Interviewer: The site on this FeoA family protein mixes strand, helix and loop, with charged side chains beside small hydrophobic ones. How does a nanobody cover the greasy parts while satisfying the polar groups it buries? Here are the sequences, each numbered sequentially, without an antibody scheme.

Target: MNLIGLTRRSQPDTQPPAGSDHPSAPTPGSDRSPTLARHPLGSTVVLATPRLGTAAIRRLGELGLRSGTEVVILHRTAGRGRVIATGTTRIALDRATLDAWPAEVAR

Starting nanobody: QVKLQESGGGLVQPGESLTLSCAVSVRIDSFFVFGWYRQAPGKQREMVASIDGAGITYYLDSVKGRFTVSRDNTKNTVKLQMNSLKPEDTAIYYCNAILLRGGRAEKYWGQGTQVTVSS

Co-folded model of the target and the binder:
Amino acid sequence: MNLIGLTRRSQPDTQPPAGSDHPSAPTPGSDRSPTLARHPLGSTVVLATPRLGTAAIRRLGELGLRSGTEVVILHRTAGRGRVIATGTTRIALDRATLDAWPAEVAR
Amino acid sequence: QVKLQESGGGLVQPGESLTLSCAVSVRIDSFFVFGWYRQAPGKQREMVASIDGAGITYYLDSVKGRFTVSRDNTKNTVKLQMNSLKPEDTAIYYCNAILLRGGRAEKYWGQGTQVTVSS
Repeated sequence: MNLIGLTRRSQPDTQPPAGSDHPSAPTPGSDRSPTLARHPLGSTVVLATPRLGTAAIRRLGELGLRSGTEVVILHRTAGRGRVIATGTTRIALDRATLDAWPAEVAR
Repeated sequence: QVKLQESGGGLVQPGESLTLSCAVSVRIDSFFVFGWYRQAPGKQREMVASIDGAGITYYLDSVKGRFTVSRDNTKNTVKLQMNSLKPEDTAIYYCNAILLRGGRAEKYWGQGTQVTVSS
């Protein structure tokens, strides 16, 4: 079982222009939290519960990614994914997982 | 503003049980994540247990099988059942809430309740 395969990958050093991954800001009257795909790169956010099956939620929690965890959205991956950081751990998440995962801006 | 008030701490002997309770000043719903943390003198505060809005729970490895976190949304309470208590469990226990609504996470802490397990 190789859980480490979910963490780091080699990344190109090229940085795309600003604004290419703009999150949807909450509008007046909106009750929905933006997903991890929508927050700006560099944001610090607190994870809500992902809209995934219970087994996936528990496995992510065992990696330290549970509801209430504070993470930083570091940068994009080549496949429209993102790398997030919690403590010393960096984890690459694919776009489908990012789209399923609400989060709120941290205080 | 959410206020949290812990109760149920005390002095017990090894092997005994305690139930901690956390009264929440507002209606509890699925936007809350609750946690129990503890801090012993000279040690870092550590998460003991958490329960999210979907009812998913997580536990510190050293308390798995002995402690159970639960929430009762109708009574606006969160509980920590602590069985088979050990001297190593001696600490101040804090209730924590994270409200994940309204564009920014809001974190709240209770004032703590002392649990002492005699040696």

Designer: Every structure and change in binding here comes from prediction, with nothing measured at the bench. In the starting model, the binder's CDR2 lies against target Thr49, Ile57, Gly61, Arg66 and Ser67. CDR3 runs along the strand carrying target Glu104 and Val105 and covers Val46 and Ala48. Each candidate is built on the incumbent, the best design so far, and compared with it.

Interviewer: What does Y58Q+R101M do?

Designer: Predicted affinity decreases sharply, and no reliable pose emerges. In the starting design, CDR2's Tyr58 rests on target Gly61 and Arg66 and hydrogen-bonds to the Ile57 backbone, while CDR3's Arg101 only grazes target Glu104. Glutamine can hydrogen-bond but has no broad ring to lay against a surface. That may be the cost, though the two substitutions cannot be separated.

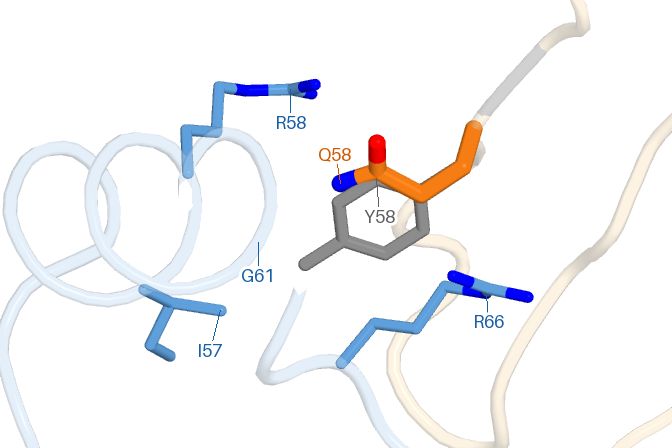
Y58Q overlaid on the earlier pose near target Ile57, Gly61 and Arg66, with the old side chain gray, the new one orange and target residues blue. The close-ups each come from a single predicted structure, whose polar contacts are dashed; the text follows the consensus of the predictions, so the two can differ.

Interviewer: And S50F+L100G?

Designer: This is a much poorer predicted binder, with no dependable placement. CDR3's Leu100 covers target Val46, Ala48 and Glu104, and glycine has no side chain to do that. In CDR2, phenylalanine may be too bulky where Ser50 just reaches target Arg66.

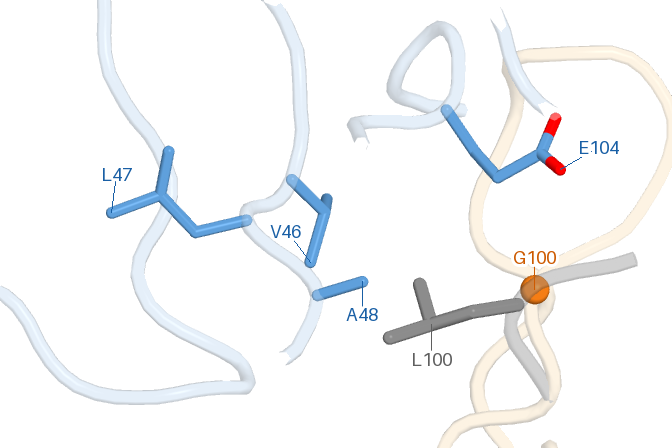
L100G overlaid on the earlier pose, with target Val46, Ala48 and Glu104.

Interviewer: How does A54G+R101Y compare?

Designer: It ranks worse. CDR2's Ala54 brushes target Thr49, whereas glycine makes no lasting contact, and Tyr101 engages target Glu104 as faintly as arginine does. The pose shifts and binder Asp52 stops packing on target Ser67, so the ring seems to bring nothing in compensation.

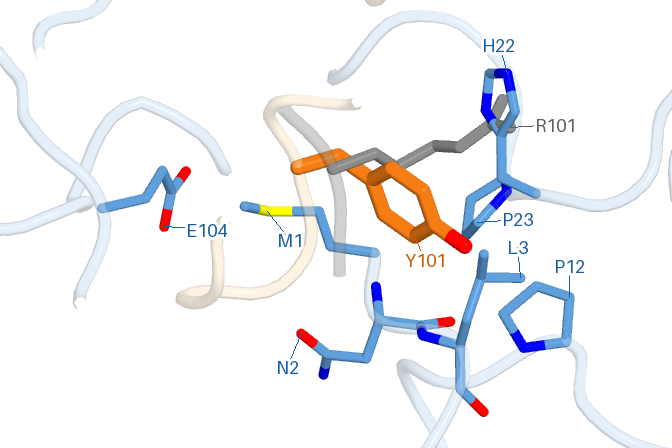
R101Y, with the old binder overlaid on the new pose, and target residues including His22, Pro23 and Glu104.

Interviewer: What about V33A+A105S?

Designer: That is a large predicted loss, and the pose becomes uncertain. CDR1's Val33 sits against target Ser67. CDR3's Ala105 touches target Val46 and pairs backbone to backbone with Val105. Serine could keep that pairing but puts a hydroxyl beside a hydrophobic group, while alanine at 33 shortens the reach. Either could hurt.

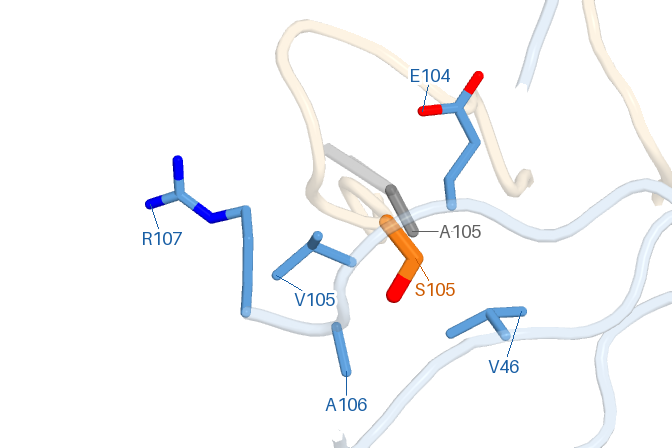
A105S overlaid on the earlier pose, with target Val46, Glu104 and Val105.

Interviewer: Where does F31S+A54Y land?

Designer: Predicted affinity increases, making this the incumbent. CDR1's Phe31 has no stable contact, and serine there lightly touches target Ser30. Tyr54 gives up alanine's faint contact with target Thr49 without settling on another. These contacts do not explain the gain.

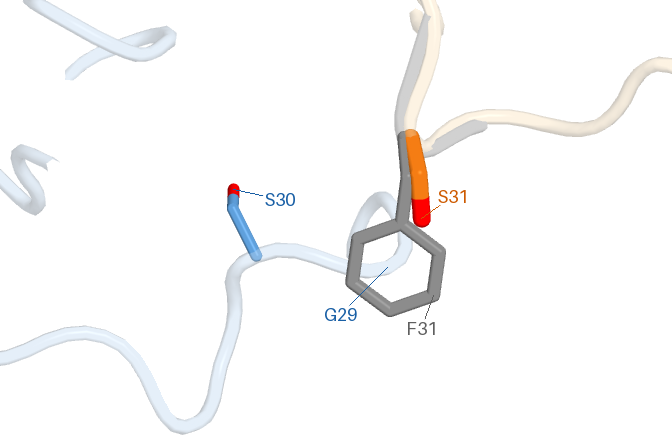
F31S, with the old binder overlaid on the new pose, near target Gly29 and Ser30.

Interviewer: With those two carried forward, what of Y58S+R104G?

Designer: The candidate ranks far worse and cannot be placed with confidence. Serine removes the ring that binder Tyr58 lays on target Gly61 and Arg66. CDR3's Arg104 hydrogen-bonds through its backbone to target Glu104, which glycine could also do, though it might loosen the loop. Both replacements of Tyr58 accompany heavy losses, each with a second substitution.

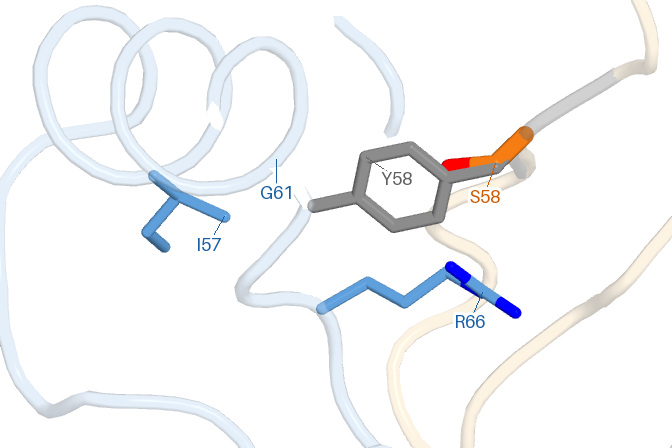
Y58S overlaid on the earlier pose, with target Ile57, Gly61 and Arg66.

Interviewer: What follows from S30G+Y54K?

Designer: Predicted affinity is about unchanged, and the incumbent stays. Binder position 30, in CDR1, holds no contact as either serine or glycine. Lys54 leans on target Thr49, where the tyrosine has no steady partner. At this stage, position 54 apparently does not require a ring.

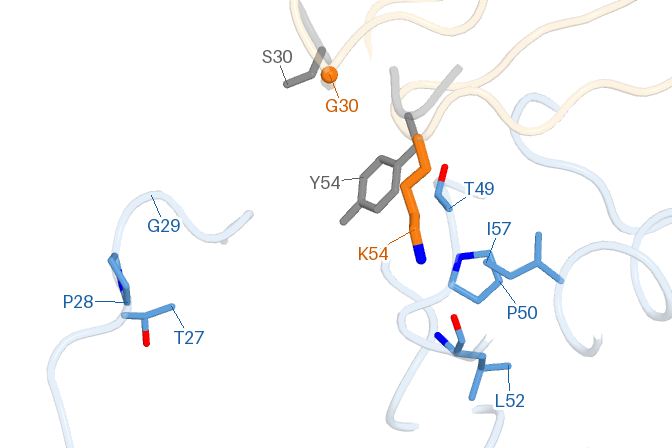
Y54K and S30G, with target Thr27, Thr49 and Pro50.

Interviewer: And G55Q+L100P?

Designer: The pair is expected to reduce affinity greatly, and no trustworthy pose results. Proline restricts the CDR3 backbone and lacks Leu100's reach toward target Val46, Ala48 and Glu104. Binder Gly55 makes no regular contact, but glycine can adopt turn angles that glutamine disfavors, so CDR2's shape may suffer too.

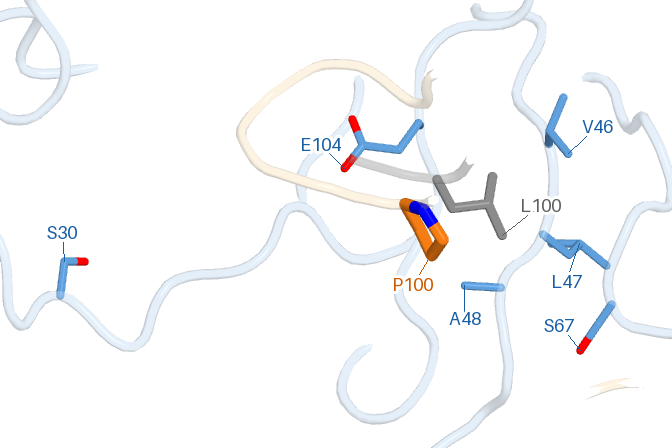
L100P with target Val46, Ala48 and Glu104.

Interviewer: How does I56A+I98V fare?

Designer: It is a far poorer predicted binder, with its position on the target unresolved. CDR2's Ile56 meets target Ile57, and CDR3's Ile98 lies over target Gly68. Both substitutions keep the hydrophobic character but remove carbon. A target glycine offers no side chain, so the binder presumably has to supply the reach.

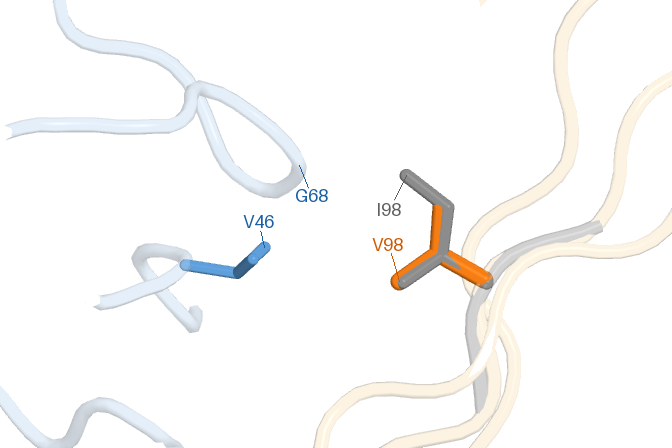
I98V overlaid on the earlier pose, with target Val46 and Gly68.

Interviewer: What happens with S50D+I56D?

Designer: Predicted affinity drops steeply, leaving no credible pose. Aspartate might seem a good match at binder position 50, where serine skims target Arg66. But the other aspartate replaces Ile56 against hydrophobic target Ile57, and burying an unpaired charge is costly. That could outweigh any attraction to the arginine.

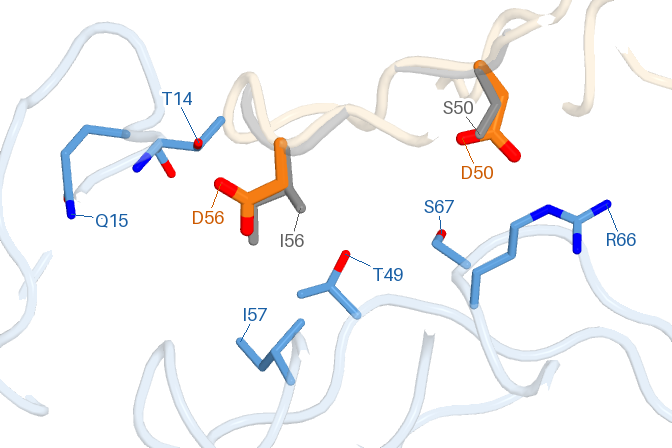
I56D and S50D overlaid on the earlier pose, with target Ile57, Arg66 and Ser67.

Interviewer: What about S31N+Y54A?

Designer: It ranks worse. Asn31 lacks serine's light touch on target Ser30, neither tyrosine nor alanine at 54 holds a contact, and the pose moves. Both substitutions of the earlier gain are altered together, so their separate worth stays unclear.

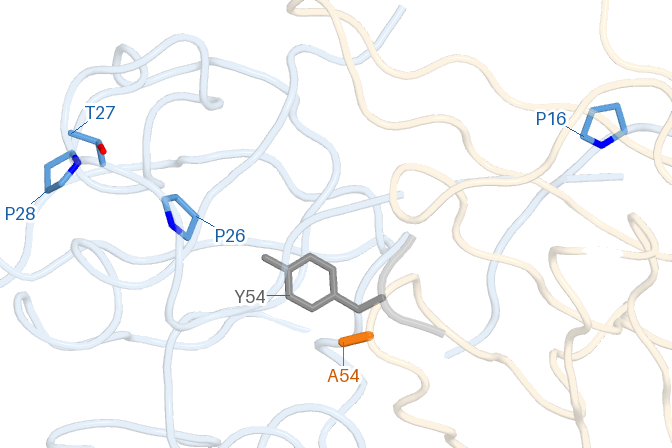
Y54A with target Pro26, Thr27 and Pro28.

Interviewer: And V33I+R101G?

Designer: This is a predicted gain and becomes the incumbent. Ile33 rests on target Ser67, as valine does. Where Arg101 only grazes target Glu104, Gly101 forms a backbone hydrogen bond to it, and binder Gly102 adds another. Binder Tyr54 now hydrogen-bonds to target Thr27, although Leu100 leaves target Val46. Glycine's flexibility may let the loop turn its backbone toward the glutamate, but isoleucine could share the credit.

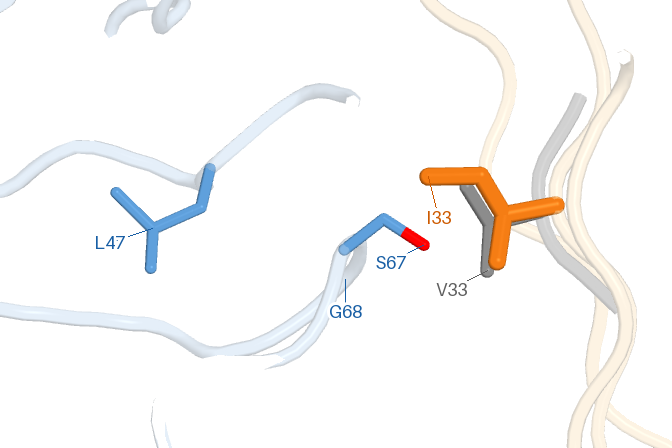
V33I with target Leu47, Ser67 and Gly68.

Interviewer: On that background, what does Y54R+G103N do?

Designer: Predicted affinity decreases. Tyr54 packs on target Thr27 and Thr49 and hydrogen-bonds to the former. Arginine keeps Thr49 and bonds to the target's Pro50 backbone instead. In CDR3, Asn103 only brushes target Glu104 and Val105, and the backbone bonds to Glu104 from binder positions 102, 103 and 104 disappear. That suggests the loop's bonds depend on a shared conformation.

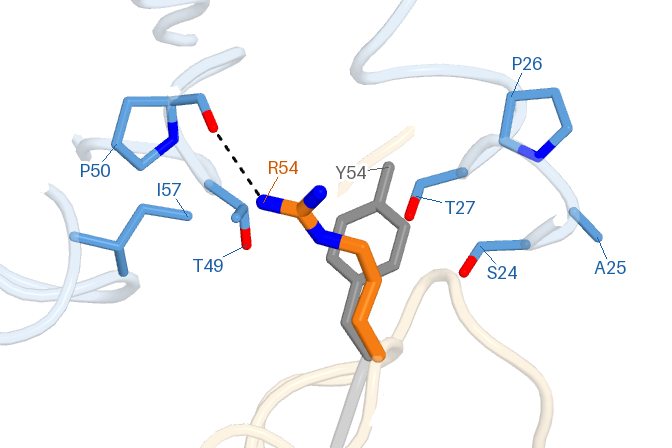
Y54R with target Thr27, Thr49 and Pro50.

Interviewer: How about I33P+L100F?

Designer: It ranks far worse. Leu100 by now rests only on target Ala48, while phenylalanine spreads over target Ser30, Val46, Leu47, Ala48 and Glu104, and binder Ile98 also reaches Val46. Pro33 still meets target Ser67. However, binder Gly102 loses its bond to Glu104. The ring may displace the loop, or proline may strain CDR1. Wider contact does not guarantee a better fit.

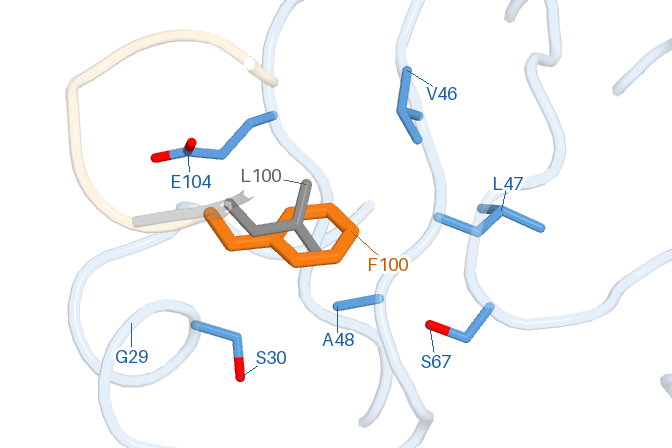
L100F with target Ser30, Val46, Leu47, Ala48 and Glu104.

Interviewer: What comes of Y54L+G101S?

Designer: A large predicted loss. Leu54 keeps target Thr49 but lacks tyrosine's packing and hydrogen bond at Thr27, and Ser101 trades glycine's backbone bond to target Glu104 for a glancing touch. Binder Tyr58 regains its bond to the target's Ile57 backbone and Leu100 returns to target Val46, without offsetting this. The lost bonds fit the direction of the change, though hardly its size.

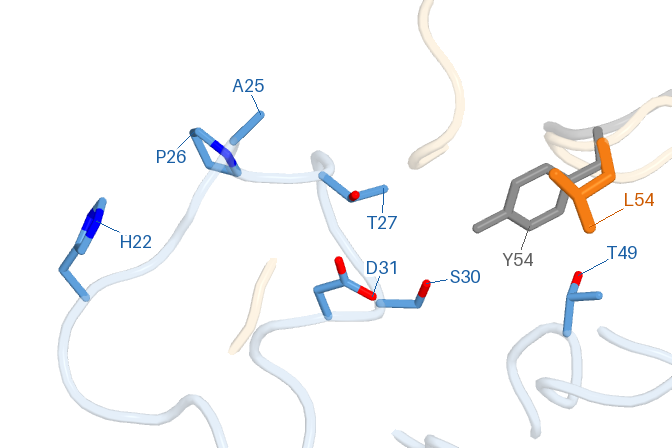
Y54L with target Pro26, Thr27 and Thr49.

Interviewer: And G55H+R104W?

Designer: This is expected to reduce affinity severely, and the model finds no convincing pose. Binder Gly55 has no lasting contact and Arg104 bonds to target Glu104 through its backbone, so bulky rings may disturb the loops' shapes. Tryptophan also removes a positive charge near that glutamate.

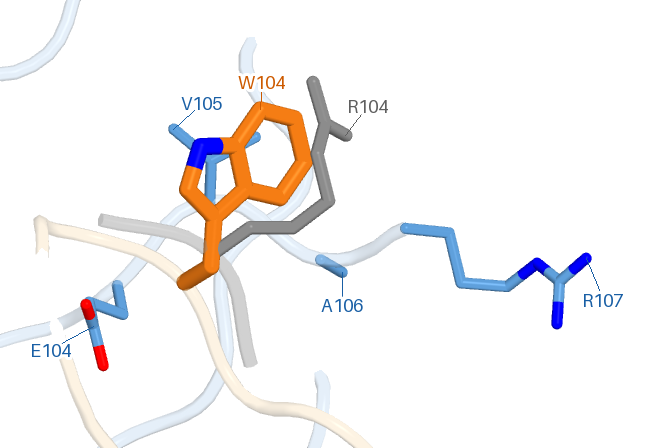
R104W overlaid on the earlier pose, with target Glu104, Val105 and Arg107.

Interviewer: What about Y54A+G101R?

Designer: Restoring these starting residues gives a poorer predicted binder. Ala54 loses target Thr27 and scarcely reaches Thr49. Arg101 merely skims target Glu104, and the backbone bonds from binder positions 101 and 102 go. Binder Tyr58 also leaves target Gly61, while Asp52 and Leu100 recover packing on target Ser67 and Val46. Ser31 and Ile33 remain, so Tyr54, Gly101 or both contribute to the incumbent's standing.

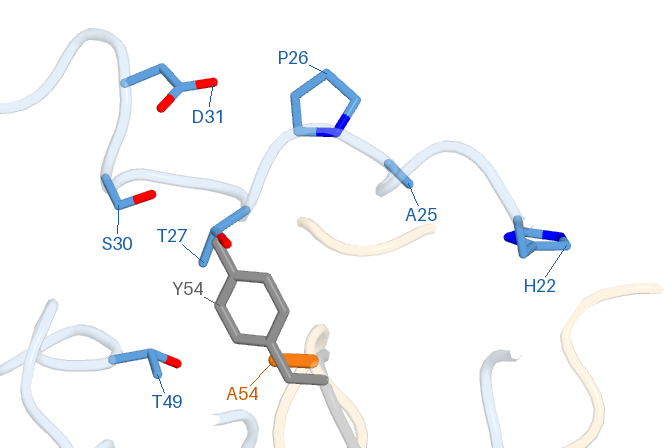
Y54A with target Pro26, Thr27 and Thr49.

Interviewer: How does L100N+G101H rank?

Designer: Far worse, with no pose to rely on. Asparagine puts a polar amide where Leu100 covers target Ala48, and histidine adds bulk where Gly101 offers its backbone to target Glu104. Either could unsettle this stretch of CDR3.

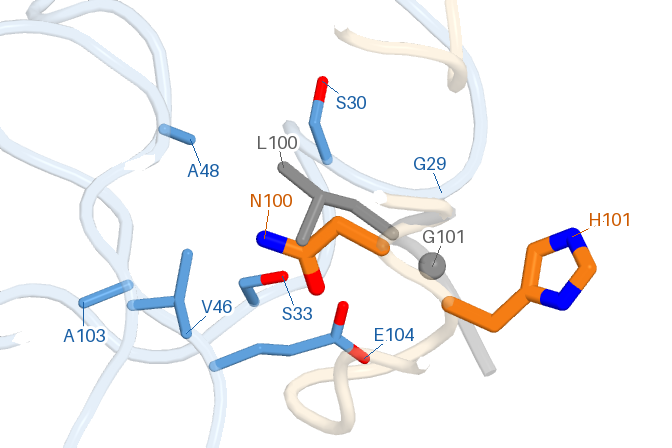
L100N and G101H overlaid on the earlier pose, with target Val46, Ala48 and Glu104.

Interviewer: Which design is best overall?

Designer: The one carrying F31S+V33I+A54Y+R101G. It is a far better predicted binder than the start, and its interface is modelled with confidence.

Its sequence is: QVKLQESGGGLVQPGESLTLSCAVSVRIDSSFIFGWYRQAPGKQREMVASIDGYGITYYLDSVKGRFTVSRDNTKNTVKLQMNSLKPEDTAIYYCNAILLGGGRAEKYWGQGTQVTVSS

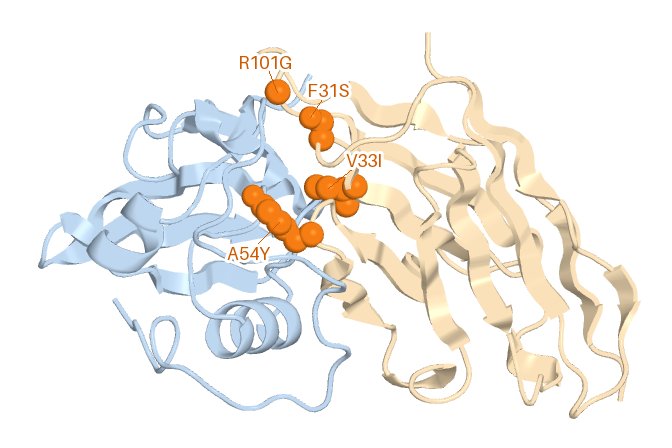
The final complex, with the target pale blue, the binder pale orange and side chains that differ from the start as orange spheres.

Interviewer: So what does this target want from a binder?

Designer: The predictions favor a CDR3 that offers its backbone to target Glu104, through glycines at 101 to 103 and Arg104. Beside them, binder Ala105 pairs with target Val105 and touches Val46, and Lys107 forms a salt bridge with target Glu70. A positive side chain at 101 is not needed to engage the glutamate.

They also favor medium-sized hydrophobic side chains: binder Ile33 on target Ser67, Ile56 on Ile57, Ile98 on Gly68 and Leu100 on Ala48. Tyrosine suits binder position 58, over target Gly61 and Arg66, and position 54, where it packs on both Thr27 and Thr49 and bonds to Thr27. The binder's framework Tyr37 and Met47 also engage Arg66, while its Asp52 bonds to target Thr49 and its Thr57 backbone to target Arg58.

Because substitutions come in pairs, individual preferences remain inferences. The predictions argue against shrinking the hydrophobic contacts or making them polar, removing the ring at 58, introducing proline at 33 or 100, enlarging Ser50 or Leu100, and adding side chains to the glycines at 55, 101 and 103.